Side-chain swaps in a nanobody against CheW

The target was the purine-binding chemotaxis protein CheW from a Gemmatimonadota bacterium.

Target sequence: MDDKRESMEKTLEEREELELGVEFEEESIQFVIVTLAEQWCAFYGSAVTSIATVETITPIPGTPDYLLGVMYYQGRVESVLDIKSILGIRDSAITGKSRVAITLSGEVQSGILVDTVEDVVDLPERKIFAPLHTMEQAKKEFVTGEIEYRERNVVILDLAKIFERVLKQEDRGA

Starting nanobody and first template (both chains numbered sequentially): QVQLVESGGGLVQPGRSLRLSCAASGYTYGILIMAWYRQAPGKQRELVASIFYNGNTYYADSVKGRFTISRDNGKNTVYLQMNSLKPEDTAVYYCNVIFLAYWGQGTQVTVSS

Structure prediction before any mutation:
């Protein structure tokens, strides 16, 4: 019987896998895919420490509308931001699908209210594109790039710039 | 650069008092909420008390009536007066402020005979 033929076929399959493996050895970057109203957005996965359900949010009087307040999360008083207005995105209601992404950039940690969490994906760097030229200038400040997810354009949020805007506004509001 | 410096910990007998302080510096913005947390060996960090810029306070059930949080907004300093200390209050105590991602070294409180 033809044992050498079967062994050769396994070797060819292994060689094809190695060639594809070389292509798949590209560094991958993780993203958390979310929605803010109709806008598809992403956080770098490295910036998201956890995803929480929306708990009772206690408002802080006299603060800008994008600071919804605070919630108690895993033993910590956590701020909750609604960043839609900062991004020029229309308002949306909190629903049972809403989540709070606990995010981190530099020295700053905050929860960000999102309308849904759709997926966590790994993409090679070559699939990260510059923001579209037609994007509004104010929005471009808060976006580092774009990716494609299931034939949708998804904007990658710049948490450092978002938090910088939030903290400067809180200083004036306090 | 933001800095938090906790102080006032020590070894005390049950029933005694300690006053913790935390000075916050390097801020370029107002501090809306300051809080004390504690972490005992082998346990998760837990919220002890918090205070809003307007004076509103919260206390964990385990410390209500015994601990008092206060703040001096002019100095960005938060205090924790701990009365009637019990062995179960033994922990490292940390202060924190809203939006700050990291923790300081904390201050050790040990309540033992």
């Amino acid at each position: 019987m033809d044992d050498k033929r079967e062994s050769m076929e396994k070797t060819l399959e292994e060689r094809e896998e190695l060639e594809l493996g070389v292509e798949f050895e590209e560094e991958s970057i993780q993203f958390v895919i979310v929605t803010l109203a109709e806008q598809w957005c992403a956080f770098y996965g490295s910036a998201v420490t956890s995803i929480a359900t929306v708990e009772t949010i206690t408002p802080i009087p006299g603060t800008p509308d994008y600071l919804l307040g605070v919630m108690y999360y895993q033993g910590r008083v956590e701020s909750v931001l609604d960043i839609k207005s900062i991004l020029g995105i229309r308002d949306s209601a909190i629903t049972g699908k809403s989540r709070v992404a606990i995010t981190l950039s530099g020295e700053v940690q905050s929860g960000i209210l999102v309308d849904t969490v759709e997926d966590v994906v790994d993409l090679p760097e070559r699939k990260i594109f510059a923001p579209l030229h037609t994007m509004e200038q104010a929005k471009k400040e808060f976006v580092t790039g774009e990716i494609e997810y299931r034939e949708r354009n998804v904007v990658i949020l710049d948490l450092a710039k978002i938090f910088e805007r939030v903290l400067k506004q809180e200083d004036r509001g306090a | 650069q933001v800095q938090l410096v906790e102080s006032g910990g020590g070894l005390v007998q049950p029933g005694r008092s300690l006053r913790l302080s935390c000075a916050a510096s390097g801020y370029t913005y107002g501090i809306l909420i300051m809080a004390w947390y504690r972490q005992a060996p082998g346990k998760q960090r837990e919220l002890v008390a918090s205070i809003f810029y307007n004076g509103n306070t919260y206390y964990a059930d385990s410390v209500k009536g015994r601990f008092t949080i206060s703040r001096d907004n002019g100095k960005n300093t938060v205090y924790l007066q701990m009365n009637s200390l019990k062995p179960e209050d033994t922990a490292v105590y940390y202060c924190n402020v809203i939006f700050l991602a990291y923790w300081g070294q904390g201050t050790q409180v040990t309540v033992s005979s």

All structures and changes in binding were computed, not measured.

The first trial set the binder swaps Tyr29→Phe/Gly30→Asn/Asn54→Asp/Ile98→Phe against the template, and predicted binding strongly favored the template. Tyr29 had rested on the target's Leu167 and Asp171, the Gly30 backbone had hydrogen-bonded to Asp171, and Ile98 had lain against target Ser79, while Asn54 had no regular partner. The variant could not be placed reliably, so no single swap could be blamed.

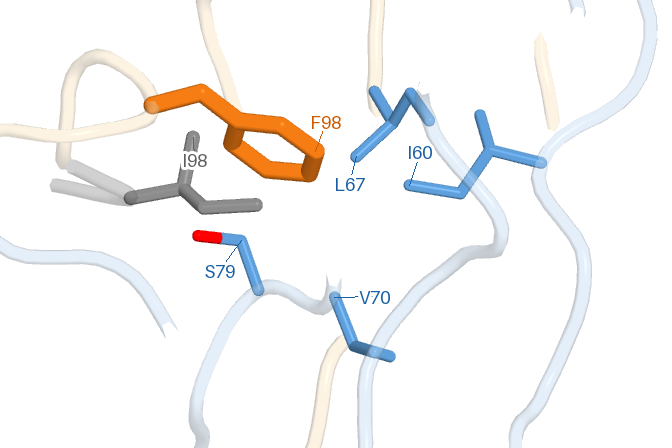
Ile98→Phe near target Ile60, Leu67, Val70 and Ser79, with the old side chain gray, the new one orange and target residues blue. Only one of the repeated predictions is pictured each time, with dashes for its possible hydrogen bonds; a bond that most other predictions lack is treated as absent in the text.

For Tyr29→Thr/Ile98→Pro/Leu100→Thr/Tyr102→Phe, the predicted verdict was much worse binding. Three swaps fell in CDR3, where Ile98, the Leu100 backbone and Tyr102 had met the target's Ser79, Arg76 and Glu107, respectively. No dependable complex emerged. Proline restricts the backbone and may have distorted this loop, though losing the Tyr29 ring could also have mattered.

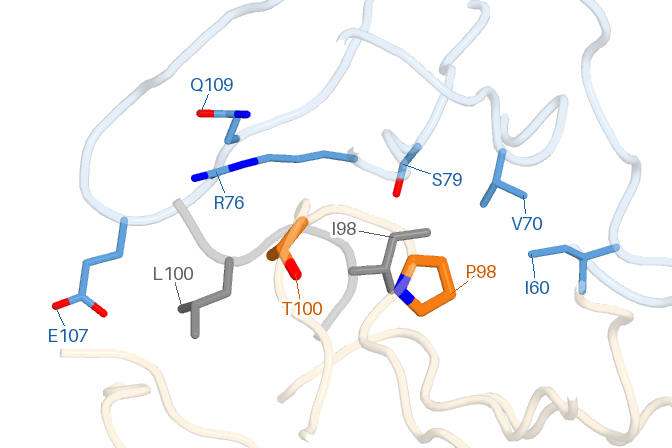
Ile98→Pro/Leu100→Thr with target Val70, Arg76, Ser79 and Glu107.

Leu32→Phe/Ile98→Phe was expected to make the binder hold the target less well. In CDR1, Phe32 kept leucine's contact with target Ile60 and exchanged Thr63 for Leu67 and Glu170. Phe98 reached target Val70 as well as Ser79, but binder Tyr53 lost its hydrogen bond to the target's Pro61 backbone. The larger rings touched more residues, perhaps at the expense of a comfortable fit.

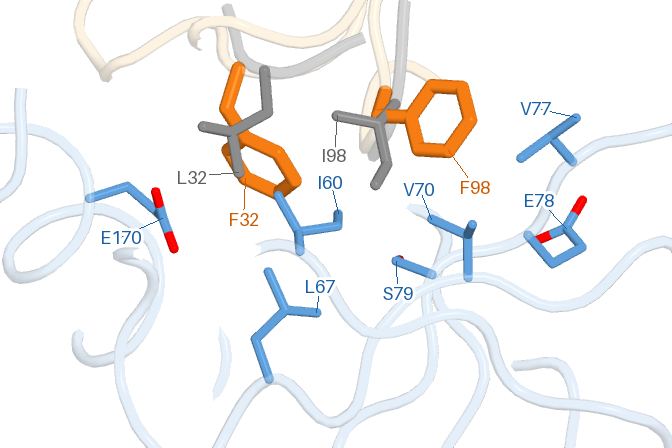
Leu32→Phe/Ile98→Phe with target Ile60, Leu67, Val70, Ser79 and Glu170.

Following Gly30→Trp/Ile33→Tyr/Phe52→Trp/Phe99→Asp, the complex showed impaired predicted binding. Ile33 and Phe52 had both leaned on target Ile60. Phe99, in CDR3, had nestled among the target's Ser79, Leu81, Val108, Ser110, Val166 and Leu167. The variant's position was uncertain, but a charged aspartate was plausibly a poor match for that largely hydrophobic pocket, and the other three swaps all added bulk.

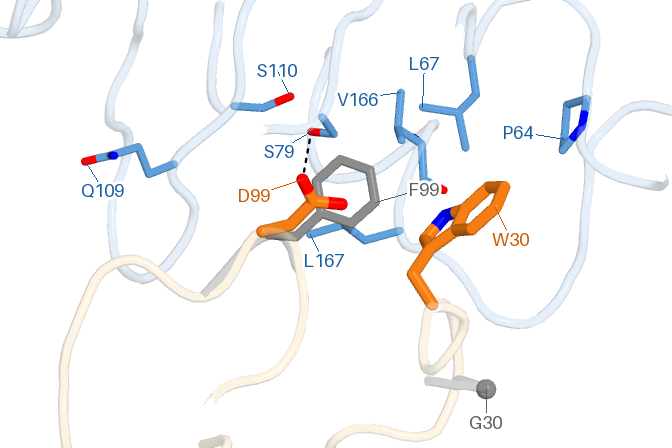
Phe99→Asp/Gly30→Trp with target Pro64, Leu67, Ser79, Val166 and Leu167.

Between Phe99→Val/Leu100→Tyr and the template, the computed advantage lay with the template. The backbones of Phe99 and Leu100 had hydrogen-bonded to target Gln109 and Arg76, respectively, and the variant found no convincing arrangement. Valine is hydrophobic but short, so it may have left the pocket underfilled; the effect of Tyr100 could not be separated.

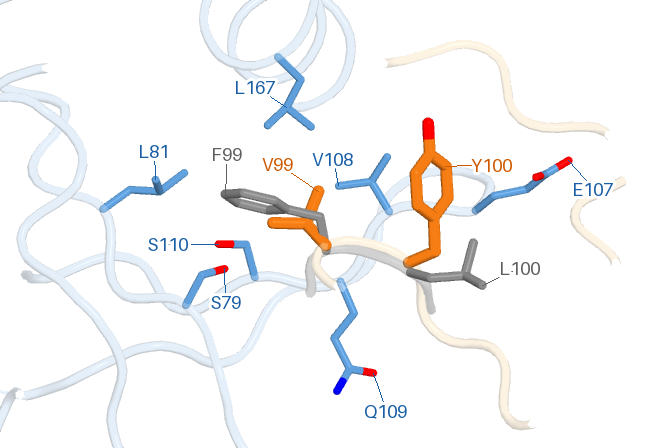
Phe99→Val/Leu100→Tyr with target Ser79, Leu81, Val108, Gln109 and Leu167.

The verdict on Tyr29→Phe/Ile33→Leu/Ile98→Leu/Ala101→Asp was a large drop in predicted binding. Ala101 had lain against target Glu107, their backbones joined by a hydrogen bond. An aspartate there would put like charges together, a possible source of trouble. The other swaps were chemically mild, but without a trustworthy structure their roles stayed unknown.

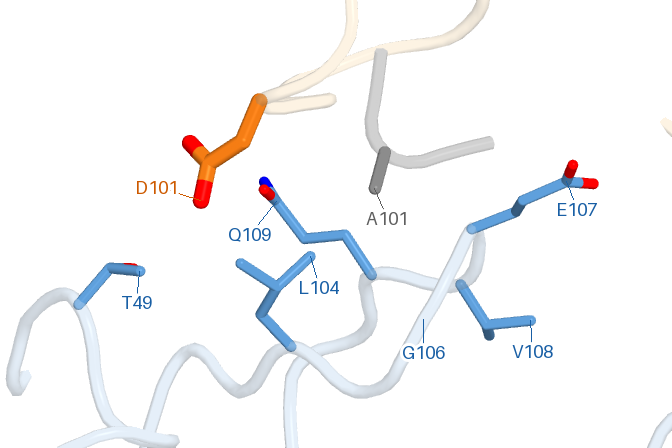
Ala101→Asp, laid onto the template's pose, with target Leu104, Glu107 and Val108.

Tyr29→Asn/Ile33→Ser/Phe52→Leu/Leu100→Asp made the binder far weaker in the prediction, and its placement was again unresolved. The swaps shrank the side chains that had covered the target's Leu167 and Ile60, probably giving up hydrophobic packing. Asp100 might have paired with target Arg76, but acidic Glu107 was also nearby.

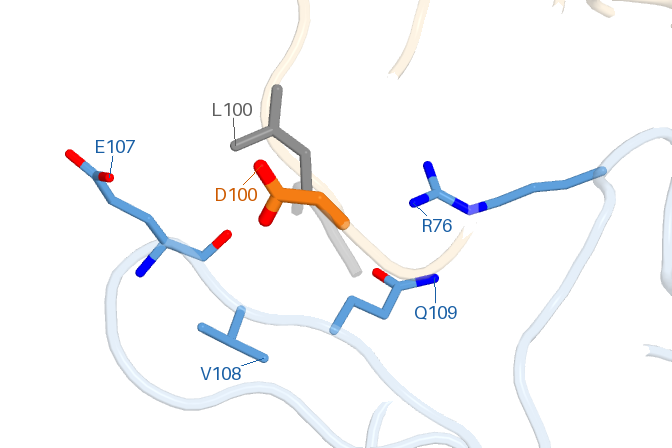
Leu100→Asp, laid onto the template's pose, with target Arg76, Glu107 and Gln109.

After Leu32→Gln/Ser50→Leu/Asn54→Trp/Ile98→Leu, the complex showed improved predicted binding. Leu98 kept target Ser79 and added Val70, a natural partner for an aliphatic chain. Gln32 gave up target Thr63 and only grazed Ile60. In CDR2, Leu50 and Trp54 brushed target Val77 and Pro61, where their predecessors had made no lasting contact.

Phe98 had also reached Val70, and both that variant and this one lost the hydrogen bond from binder Tyr53, so neither feature alone explained the outcome. Leucine may simply have fitted better, but no swap was isolated. All four were carried into the new template.

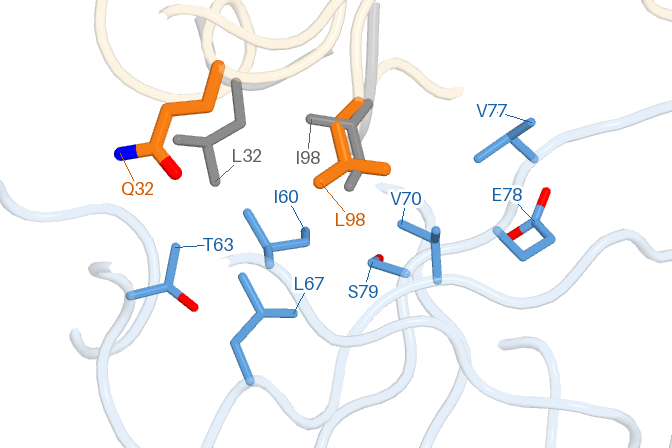
Ile98→Leu/Leu32→Gln with target Ile60, Thr63, Val70 and Ser79.

Tyr29→Val/Phe99→Ser, compared with this template, was at a large predicted disadvantage. The binder adopted a different pose, and Val29 lost tyrosine's contact with target Leu167. Ser99 touched only target Gln109, giving up the whole pocket, which by then included Leu67, along with the backbone hydrogen bond. The two rings had apparently helped hold the binder in place.

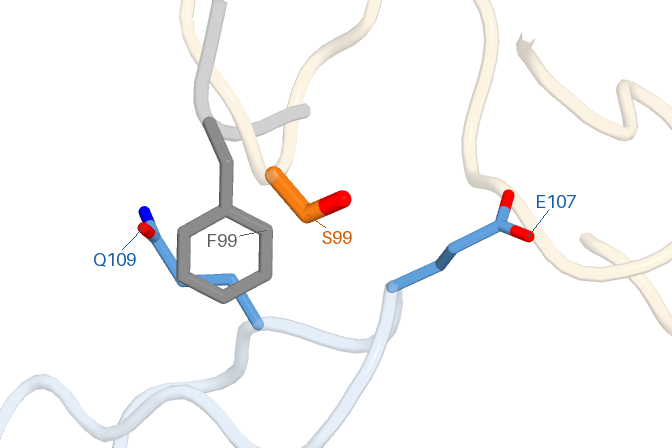
Phe99→Ser, with the old binder laid onto the new pose, beside target Glu107 and Gln109.

For Ile31→Ser/Ile33→Leu, the computed verdict was better binding. Neither side chain at position 31 engaged the target consistently. Ile33 had sat against target Ile60 and Val70, whereas Leu33 sat against Val70 and Val77. Leucine branches farther from the backbone, which may have suited the paired valines, although removing an unused hydrophobic group at 31 could also have helped. Both swaps joined the template.

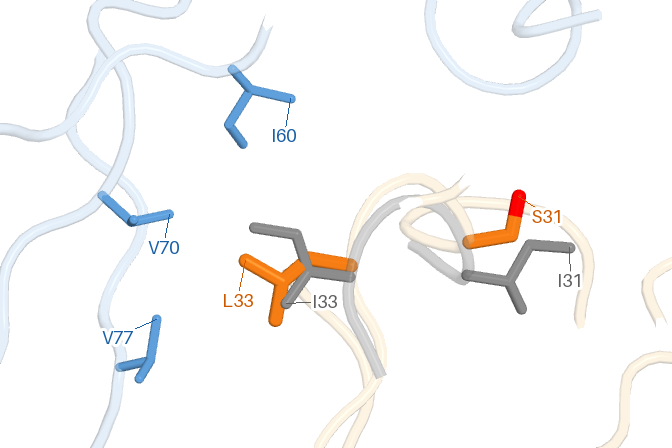
Ile33→Leu/Ile31→Ser with target Ile60, Val70 and Val77.

Thr28→Asp/Leu98→Phe was predicted to make the binder grip the target much less well, and gave no credible complex. Thr28 had hydrogen-bonded to target Asp171, which another aspartate would tend to repel. Leu98 had fitted against target Val70 and Ser79. Phe98 had now appeared in three losing variants, suggesting that a ring was too bulky there, though it never came alone.

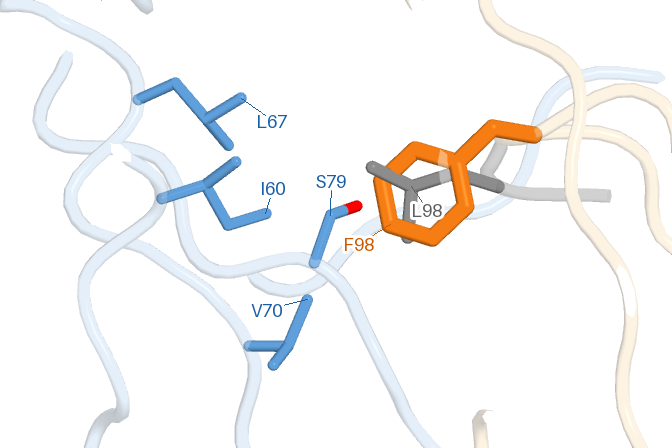
Leu98→Phe with target Ile60, Leu67, Val70 and Ser79.

Following Leu33→Ile/Leu50→Arg, modelled binding was severely impaired, and the binder's position was indeterminate. Leu33 had covered target Val70 and Val77, with Leu50 just reaching Val77. Earlier templates had accommodated Ile33, so suspicion fell more on arginine, which would bring a long, charged side chain to a nonpolar patch.

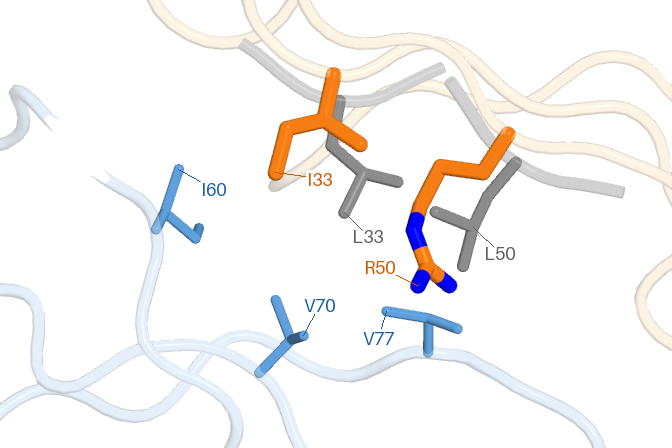
Leu33→Ile/Leu50→Arg with target Ile60, Val70 and Val77.

Tyr53→Ser/Trp54→Asn versus the template gave the predicted advantage to the variant. Position 53 had no stable partner before or after, and Asn54, the original residue, skimmed target Pro61 as tryptophan had. The differences appeared elsewhere. Binder Tyr27 gained target Gln169, and Thr28 hydrogen-bonded to the target's Lys168 backbone, while Phe99 lost Val108 and Val166.

Shedding two underused rings from CDR2 may have let CDR1 settle against the target's C-terminal loop, but the local contacts did not explain the gain. This variant became the template.

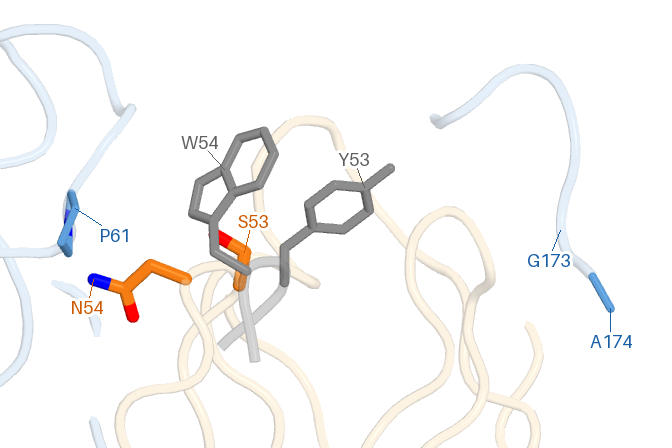
Trp54→Asn/Tyr53→Ser with target Pro61, Gly173 and Ala174.

The verdict for Leu33→Trp/Phe99→Thr was far poorer predicted binding. Thr99 retained only the backbone hydrogen bond to target Gln109. Trp33 left the target's Val70 and Val77 for Tyr66, Leu67, Val166 and Leu167, partly taking over phenylalanine's site. The binder shifted, Tyr27 lost target Val108 and Gln169, and Thr28 lost its backbone pairing with Lys168. A ring supplied from another loop did not seem to replace Phe99.

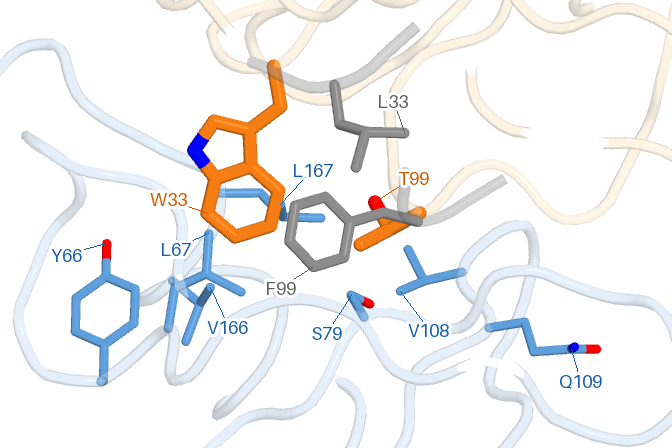
Phe99→Thr/Leu33→Trp with target Tyr66, Leu67, Gln109, Val166 and Leu167.

Phe52→Tyr/Phe99→Trp left the binder with a much weaker expected hold. Tyr52 kept target Ile60 but lost Pro61. Trp99 kept all of phenylalanine's partners and added the target's Leu81, Val108, Val166 and Glu170. Yet the pose moved, and binder Tyr27 and Thr28 lost the same contacts as in the previous trial. The larger ring may have filled the pocket at the cost of displacing CDR1.

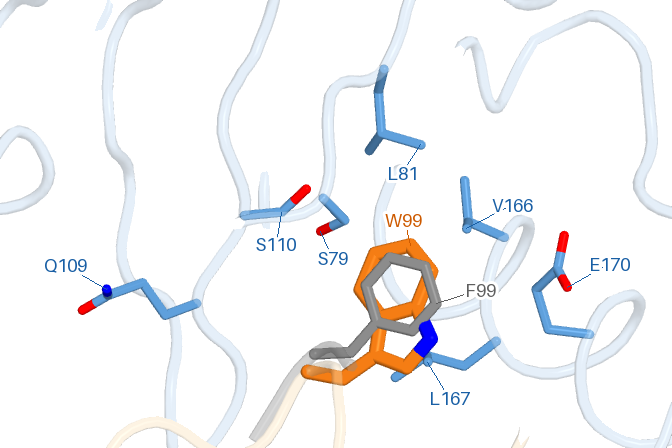
Phe99→Trp with target Ser79, Leu81, Val166, Leu167 and Glu170.

After Gly26→His/Phe99→Leu, the complex showed greatly impaired binding in the prediction. His26 lost glycine's backbone hydrogen bond to target Glu170, perhaps because glycine allows conformations that other residues resist. Leu99 kept its bond to target Gln109 but traded Leu67, Ser79, Ser110 and Leu167 for Val108. The same Tyr27 and Thr28 contacts disappeared again, and gains elsewhere, including binder Tyr29 on target Leu167, apparently did not compensate.

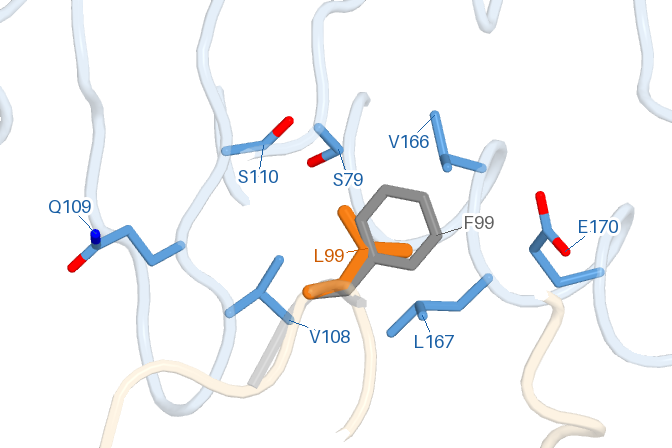
Phe99→Leu with target Ser79, Val108, Gln109, Ser110 and Leu167.

The best design was therefore the template that followed Tyr53→Ser/Trp54→Asn. Relative to the start it carried Ile31→Ser/Leu32→Gln/Ile33→Leu/Ser50→Leu/Tyr53→Ser/Ile98→Leu, and it was predicted to bind far better, with a confidently modelled interface.

Final sequence: QVQLVESGGGLVQPGRSLRLSCAASGYTYGSQLMAWYRQAPGKQRELVALIFSNGNTYYADSVKGRFTISRDNGKNTVYLQMNSLKPEDTAVYYCNVLFLAYWGQGTQVTVSS

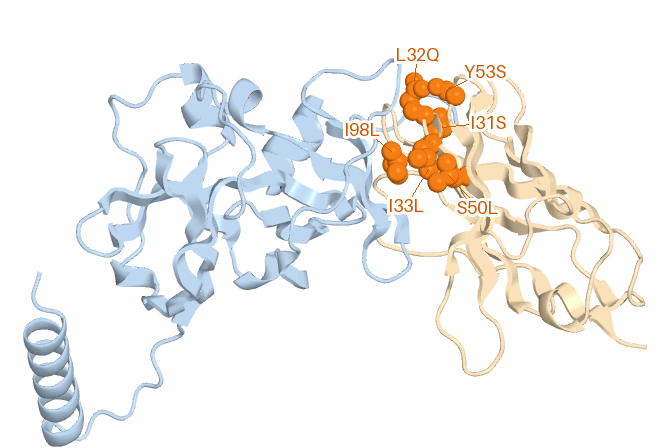
The whole final complex, with the target pale blue, the binder pale orange and side chains that differ from the start as orange spheres.

Against this target, the predictions favored phenylalanine at binder position 99, among the target's Leu67, Ser79, Ser110 and Leu167. Every replacement, smaller or larger, fared worse, although each came with other swaps. The surrounding CDR3 backbone hydrogen-bonded to target Arg76, Glu107 and Gln109. Medium aliphatic side chains suited the target's valines, with binder Leu33 on Val70 and Val77 and Leu98 on Val70. Binder Phe52 covered target Ile60 and Pro61, while framework Tyr37, Leu47 and Trp103 lay along target Tyr72, Arg76 and Val77.

The predictions also favored keeping binder Gly26, Tyr27 and Thr28 against the target's Leu167 to Glu170, and Tyr29, which ended on target Thr63 and Pro64. Small polar residues sufficed at binder positions 31, 53 and 54. The choices to avoid, as far as combined swaps could show, were rings at 33 or 98, charges at 50 or 99, aspartate near the target's Glu107 or Asp171, and extra bulk that gained local contacts while unseating the rest of the binder.